Shaping a minibinder to a bacterial oxidoreductase

Let's begin with an arginine. It sits in a loop of our target, a bacterial NADPH-dependent oxidoreductase, between a serine and a lysine. Its long side chain ends in a positive charge, so a partner could pair with the tip or lie along the stem. Facing the enzyme is a helical minibinder of 63 residues.

Here is the target: MPSPLLILTASHNRNLQLAERVLAASRTAGLSASVLDLTALALSFYTSRGEAQGPGADFERLHQAMAEAGGLWICAPEYNGGIPPSLTNAIAWLSRAAEDFRSLFNGKPVALATHSGGGGQKVLSALRIQFSHLGCIVLGRELLSHSRKPANPDTITAMVTQMQHLMGAGLGH

And here is the starting binder: PKFTDEEMNAYVADNEVFDEIVAEAEAIVDAIVAENGLDQDEREELAEEIVDVVLIEKMEAEQ

Folding the sequences together gives this model.
Amino acid sequence: MPSPLLILTASHNRNLQLAERVLAASRTAGLSASVLDLTALALSFYTSRGEAQGPGADFERLHQAMAEAGGLWICAPEYNGGIPPSLTNAIAWLSRAAEDFRSLFNGKPVALATHSGGGGQKVLSALRIQFSHLGCIVLGRELLSHSRKPANPDTITAMVTQMQHLMGAGLGH
Amino acid sequence: PKFTDEEMNAYVADNEVFDEIVAEAEAIVDAIVAENGLDQDEREELAEEIVDVVLIEKMEAEQ
Repeated sequence: MPSPLLILTASHNRNLQLAERVLAASRTAGLSASVLDLTALALSFYTSRGEAQGPGADFERLHQAMAEAGGLWICAPEYNGGIPPSLTNAIAWLSRAAEDFRSLFNGKPVALATHSGGGGQKVLSALRIQFSHLGCIVLGRELLSHSRKPANPDTITAMVTQMQHLMGAGLGH
Repeated sequence: PKFTDEEMNAYVADNEVFDEIVAEAEAIVDAIVAENGLDQDEREELAEEIVDVVLIEKMEAEQ
């Protein structure tokens, strides 16, 4: 099986809907993909003091999805001008899964998306900094969605095609 | 409703005013007193509602 696109949503409403649009476009393009809702995972709050207590019951599911993923697509709202806690917490635990904190990220293509009630530029910028730091190959195009400026389906298709190319997901390099 | 979603979305696209309207709406949301009991999803919905208020006022002013 080719390594799939893992689509992460950090909220259960509009960004989940956006993630499902990306899933549908991936399916149309023949790209294996799945959606994982971070808000539905039972993860402990990460602190260095609490690391010995473990990451919670659903971490292995998240870890396995990340390890198998050939690329990531992030759908996150803008909370307080930044990245929502569900996503920062997941990243914190994932970065501790091995001694190399980049081991689950480095070299992976990442597409960034937001459905935000505001403009969404601040969360997109923060995500770009975060995933670049983790060694991901972050797509230059970003997907911005709002009720009054919905994500353009042609943009979704173009970004999925670019992700397929970068992932080499069995489509022939 | 005075305008449909399609009419509002077309107006925003045709006039290239999304950023302007969102910036104006953000200023209004910022001026509103803190919402006791609103979670982050509820605050996102408020922001979208204020965008619609600003947008409708602009569209009405052009009639």

Our arginine is the target's Arg148, in the loop from His146 to Lys149. The site also takes in a glycine-rich loop from His115 to Gly119, a loop carrying Tyr79 and Asn80, and Arg14 on a helix.

Every structure and outcome here comes from a computer prediction, with nothing measured at the bench. A script picks the binder mutations, and each variant is compared with the best design so far, which I'll call the template. At the outset, the binder has no reliably predicted place on the target.

We first take glutamate 44 to isoleucine, in the binder's third helix. Predicted affinity for the target improves. The binder now settles into a definite position, with Ile44 resting against the target's Ser116. With no trustworthy earlier structure, we can only infer why. The target's Glu78 is nearby, and a hydrocarbon side chain is probably easier to bury there than another negative charge. This variant becomes the template.

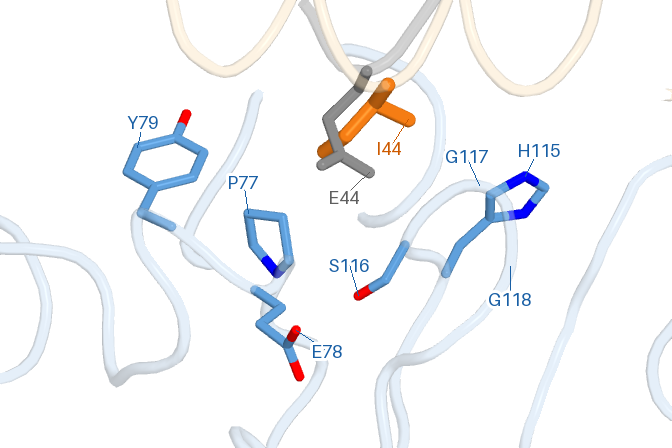
Glutamate 44 to isoleucine near the target's Glu78, Tyr79 and Ser116, with the old side chain gray, the new one orange and target residues blue. In every panel, a dashed line is a polar contact in that particular model; the description keeps to bonds found in a majority of the models.

Now take isoleucine 44 to leucine. With this mutation, the binder is predicted to grip the target less well. Leucine still meets Ser116, but the binder's Asp41 stops packing against Tyr79, and its Glu48 loses both a salt bridge to Arg14 and contact with Gly117. Leucine has the same atoms as isoleucine but branches farther from the backbone, so shape seems to matter for seating this helix. Ile44 stays.

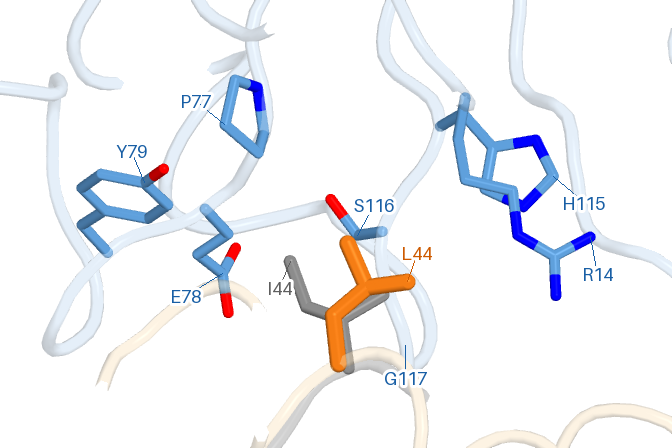
Isoleucine 44 to leucine, with the target's Arg14, Tyr79, Ser116 and Gly117.

Next door, we try glutamate 45 to asparagine. What this does, basically, is reduce predicted binding. The salt bridge to the target's Arg14 becomes a hydrogen bond from a shorter, neutral side chain, likely a weaker partner for arginine. The neighbors shift too: Ile44 slides from Ser116 to Gly117, and Glu48 loses its contact with Gly117 and its hydrogen bond to His146. We keep the glutamate.

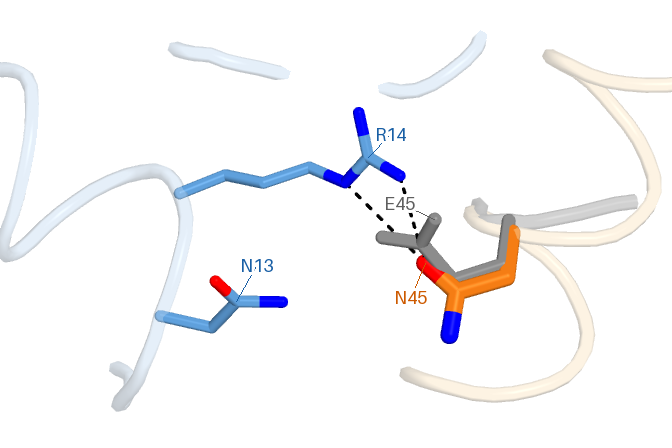
Glutamate 45 to asparagine beside the target's Asn13 and Arg14.

Earlier in that helix comes glutamine 40 to glutamate. Computed affinity afterward is essentially unchanged. Both side chains lie against the target's Tyr79 and hydrogen-bond to the backbone of Asn80. Glutamate gives up a further hydrogen bond to Asn80, apparently at little cost. With nothing gained, the template stands.

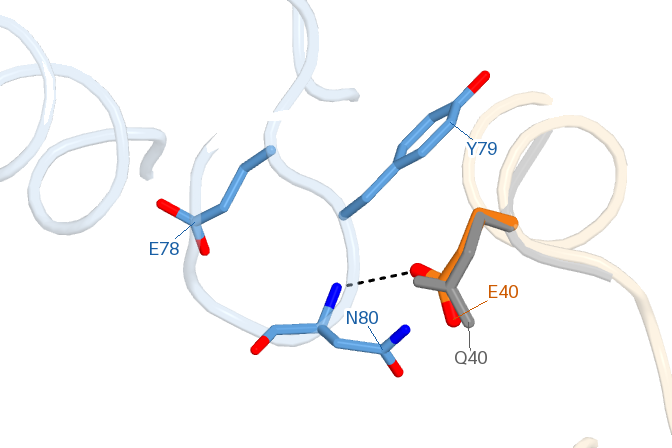
Glutamine 40 to glutamate, with the target's Glu78, Tyr79 and Asn80.

How about glutamate 48 to aspartate? The modelled grip is about the same. Glu48 reaches across the site, pairing with Arg14, hydrogen-bonding to His115, His146 and Ser147, and packing against Gly117 and His146. The shorter aspartate keeps the bonds to Arg14 and His115 and otherwise just leans on Ser147. Elsewhere, the binder's Asn9 stops packing on Arg148 and Glu45 loses its salt bridge. That is a lot to shed without a penalty, so perhaps the retained bonds matter most. Glu48 remains.

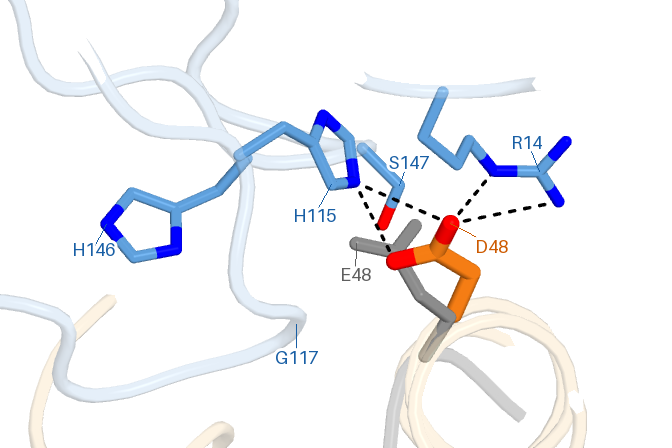
Glutamate 48 to aspartate among the target's Arg14, His115, His146 and Ser147.

Now a pair: aspartate 5 to methionine in the first helix, and valine 22 to alanine in the second. Their effect is to lower predicted binding. Met5 touches Arg148 but cannot make the aspartate's salt bridge, and Ala22 meets Gly118 with less bulk than valine. The binder's Phe18 gains contact with Gly118 and its Glu26 pairs with the target's Lys122, while Glu48 comes off Gly117. Either mutation could be responsible, and we take neither.

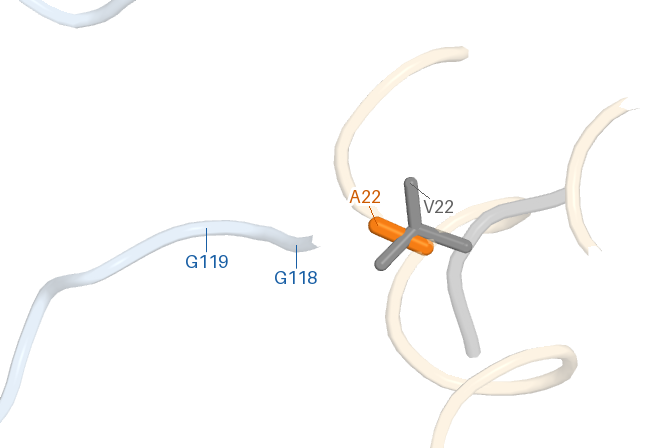
Valine 22 to alanine beside the target's Gly118 and Gly119.

Also in the second helix, we take phenylalanine 18 to glutamine. Predicted affinity falls sharply. In the template, the ring lies against the target's His146 and Lys149, and with glutamine the binder can no longer be placed with confidence. A broad nonpolar face can cover a histidine ring and a lysine's stem in a way that a flexible amide probably cannot. We hold on to Phe18.

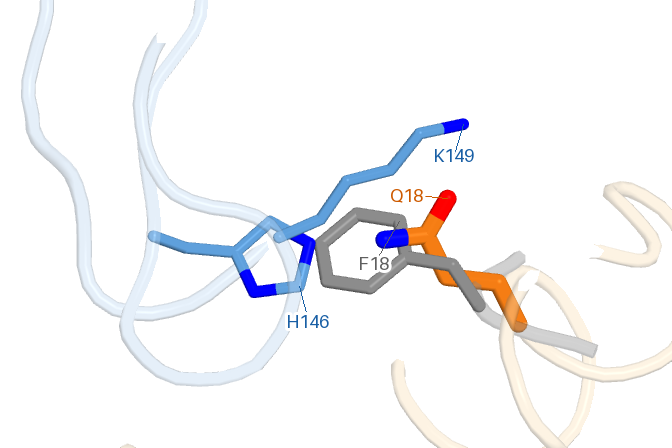
Phenylalanine 18 to glutamine, with the target's His146 and Lys149.

The next variant combines asparagine 9 to aspartate with aspartate 41 to methionine. This binder is expected to grip far less well. In the template, Asn9 hydrogen-bonds to Arg148 and the backbone of Ser147, while Asp41 hydrogen-bonds to Tyr79 and packs against it. Methionine is a poor substitute for that polar bond, but the variant has no dependable bound structure, and we cannot divide the blame. Both mutations are dropped.

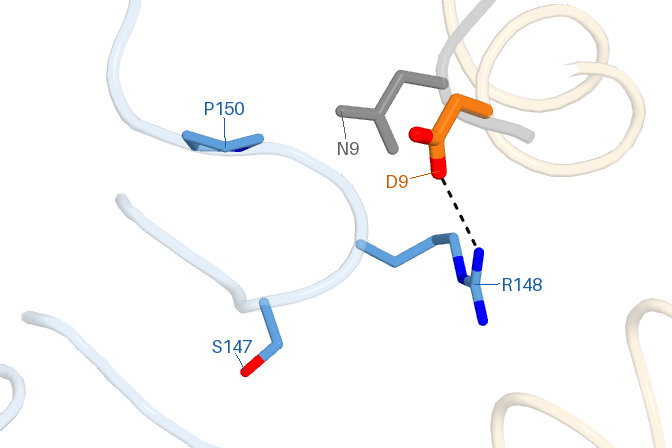
Asparagine 9 to aspartate near the target's Ser147, Arg148 and Pro150.

We then pair aspartate 5 to methionine with isoleucine 44 to valine. Together they weaken predicted binding. Again the binder's position becomes uncertain. Met5 removes the charge that paired with Arg148, and valine branches like isoleucine but has one carbon fewer to offer Ser116. Met5 has now appeared in two weaker variants, though never alone, so the case against it is only suggestive. The template is unchanged.

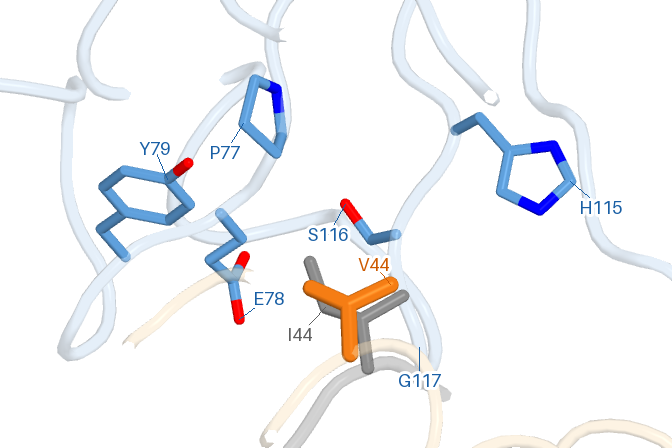
Isoleucine 44 to valine, with the target's Tyr79, His115 and Ser116.

Now try asparagine 9 to methionine with glutamate 45 to aspartate. Modelled affinity stays about where it was. Met9 trades hydrogen bonds for packing against Arg148 and Pro150, and Asp45 keeps the salt bridge to Arg14. The binder's Val12 gains contact with Arg148 and its Asn15 bonds to Lys149, while Glu48 loses its bond to His146. Recalling the asparagine at 45, charge may matter more than length there, although these two mutations could be offsetting each other. Neither is carried forward.

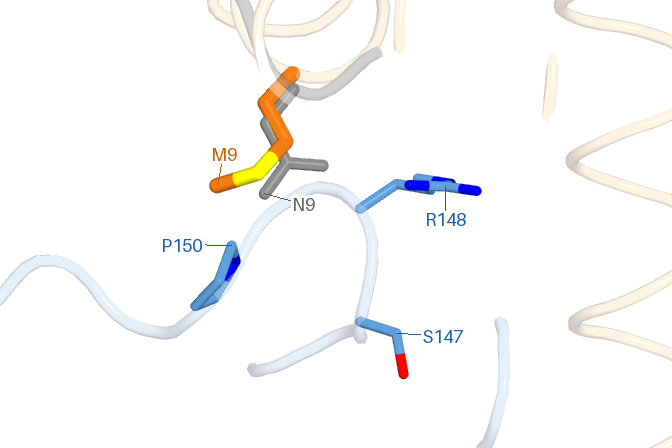
Asparagine 9 to methionine near the target's Ser147, Arg148 and Pro150.

Back in the third helix, we take valine 51 to phenylalanine. With this mutation, the predicted grip is better. Valine already touches His146 and Arg148, and phenylalanine meets the same residues with a much larger face. Aromatic rings pack well against histidine and arginine, which may explain the gain. Glu48 also settles against His115 and Ser147, while giving up its hydrogen bond to His146. This is our new template.

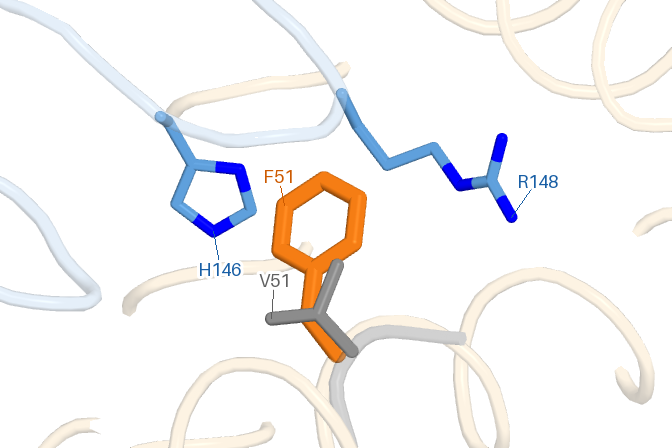
Valine 51 to phenylalanine beside the target's His146 and Arg148.

On that template, we make valine 12 to alanine and aspartate 41 to glutamate. The result is weaker predicted binding. Val12 only grazes Arg148, and Ala12 only grazes Lys149. Glu41 still packs on Tyr79 and hydrogen-bonds to it, and the binder's Asn15 even gains a bond to Lys149. The contacts don't explain the decline, and we leave the pair behind.

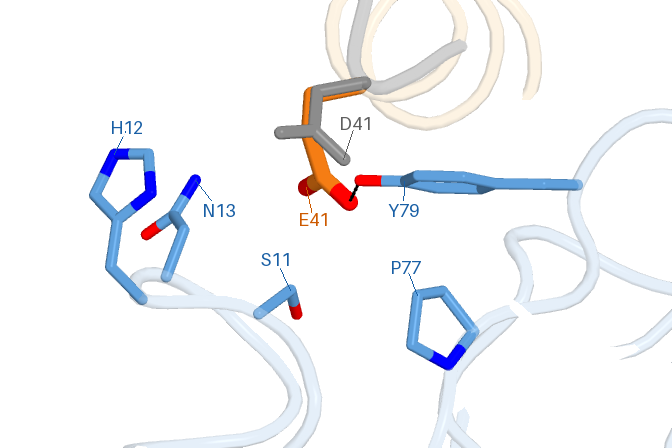
Aspartate 41 to glutamate, with the target's Ser11, Asn13 and Tyr79.

Next is alanine 13 to glutamine, also with aspartate 41 to glutamate. Computed affinity is reduced. Neither residue at 13 makes a lasting contact with the target, and Glu41 again preserves the interactions with Tyr79. Suspicion falls on the mutation these two variants share, but neither isolates it. We keep the template.

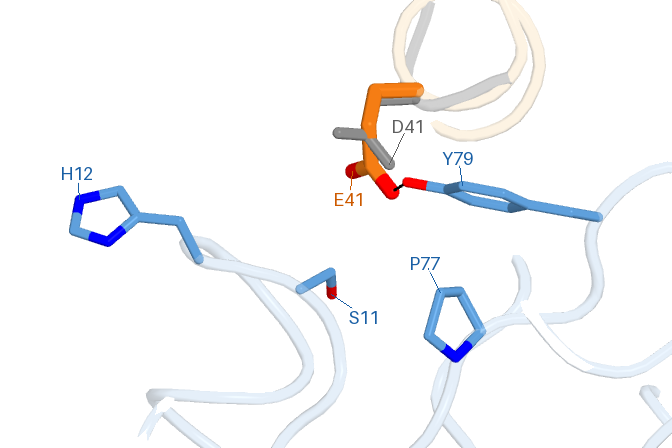
Aspartate 41 to glutamate near the target's Ser11, Pro77 and Tyr79.

Now we take methionine 8 to glutamine, in the first helix, and return phenylalanine 51 to valine. The modelled grip is much worse. Gln8 still lies against Arg148, but with a more polar side chain. Val51 touches His146 without reaching Arg148, and Glu48 loses its packing on His115 and Ser147. We already know the predictions prefer phenylalanine at 51, and the size of this drop hints that Met8 helps too, though it isn't tested alone. Both original side chains of the template stay.

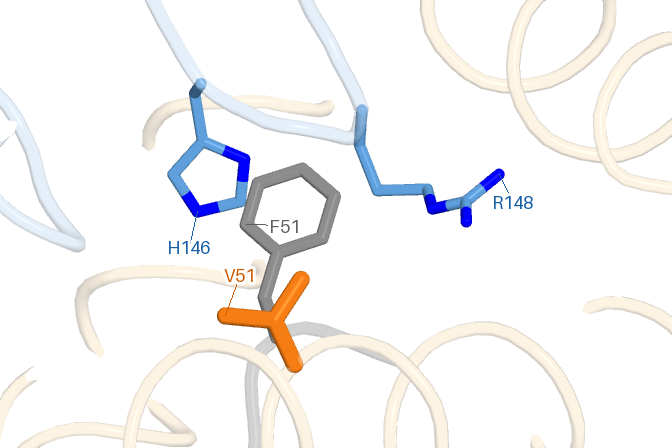
Phenylalanine 51 to valine, with the target's His146 and Arg148.

Here is aspartate 41 to glutamate by itself. What it does is reduce predicted binding. The hydrogen bond and packing with Tyr79 both survive, so perhaps the extra carbon makes the same contacts at a less comfortable geometry. This mutation could therefore account for the decline in both pairs that contained it. Asp41 stays.

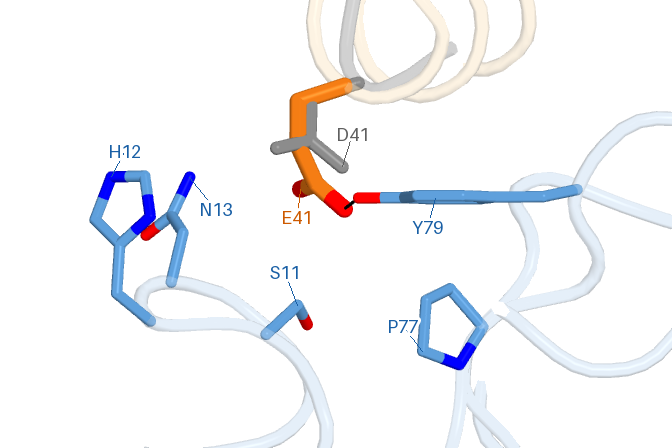
Aspartate 41 to glutamate beside the target's Ser11, Asn13, Pro77 and Tyr79.

Now consider asparagine 15 to aspartate, in the second helix, with leucine 46 to valine, in the third. Predicted affinity improves. The template's Asn15 has no consistent partner, whereas Asp15 forms a salt bridge with the target's Lys149. The backbones of the binder's Val12 and Ala13 also hydrogen-bond to that lysine, and Val12 packs against Arg148, while Gln40 loses a hydrogen bond to Asn80. Position 46 makes no regular target contact either way. The new charge pair is the likelier cause, but an indirect effect of Val46 is possible. We keep both.

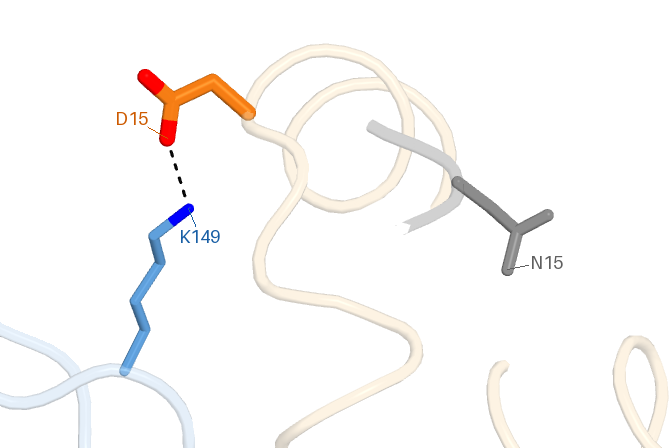
Asparagine 15 to aspartate beside the target's Lys149, with the old binder laid onto the new pose.

That gives us the best design overall, carrying Asp15, Ile44, Val46 and Phe51. It has a confidently modelled interface and is predicted to bind far better than the starting binder.

Its sequence is: PKFTDEEMNAYVADDEVFDEIVAEAEAIVDAIVAENGLDQDERIEVAEEIFDVVLIEKMEAEQ

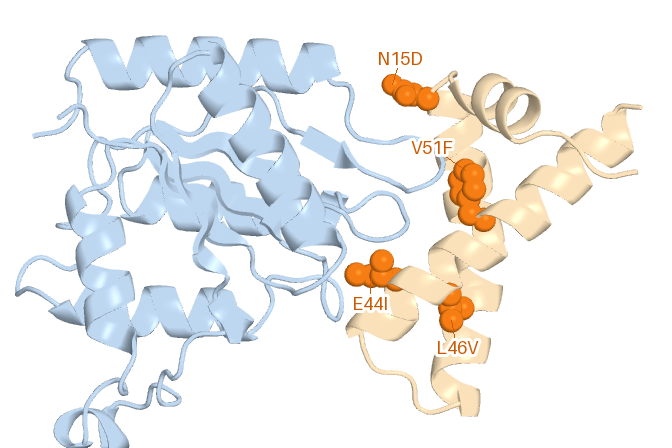
The whole final complex, with the target pale blue, the binder pale orange and side chains that differ from the start as orange spheres.

So what does this target want? Around the loop from His146 to Lys149, the predictions favor aromatic rings at binder positions 18 and 51, with acids to meet the positive charges. Asp15 pairs with Lys149, and Asp5 and Asp52 pair with Arg148, which also has Met8, Val12 and Leu55 packed against it. Support for those residues comes from paired mutations or from the structure alone, so it is less firm than for the rings.

Along the third helix, the predictions favor isoleucine at 44 against Ser116, the short aspartate at 41 against Tyr79, and acids at 45 and 48 facing Arg14, where length seems flexible. Position 40 accepts glutamine or glutamate. They disfavor glutamine in place of the ring at 18, a small valine at 51, glutamate or leucine at 44, neutral asparagine at 45, and a longer acid at 41. At 41 and 44 especially, the predicted fit depends on the exact side chain, and even a close chemical relative can fall short.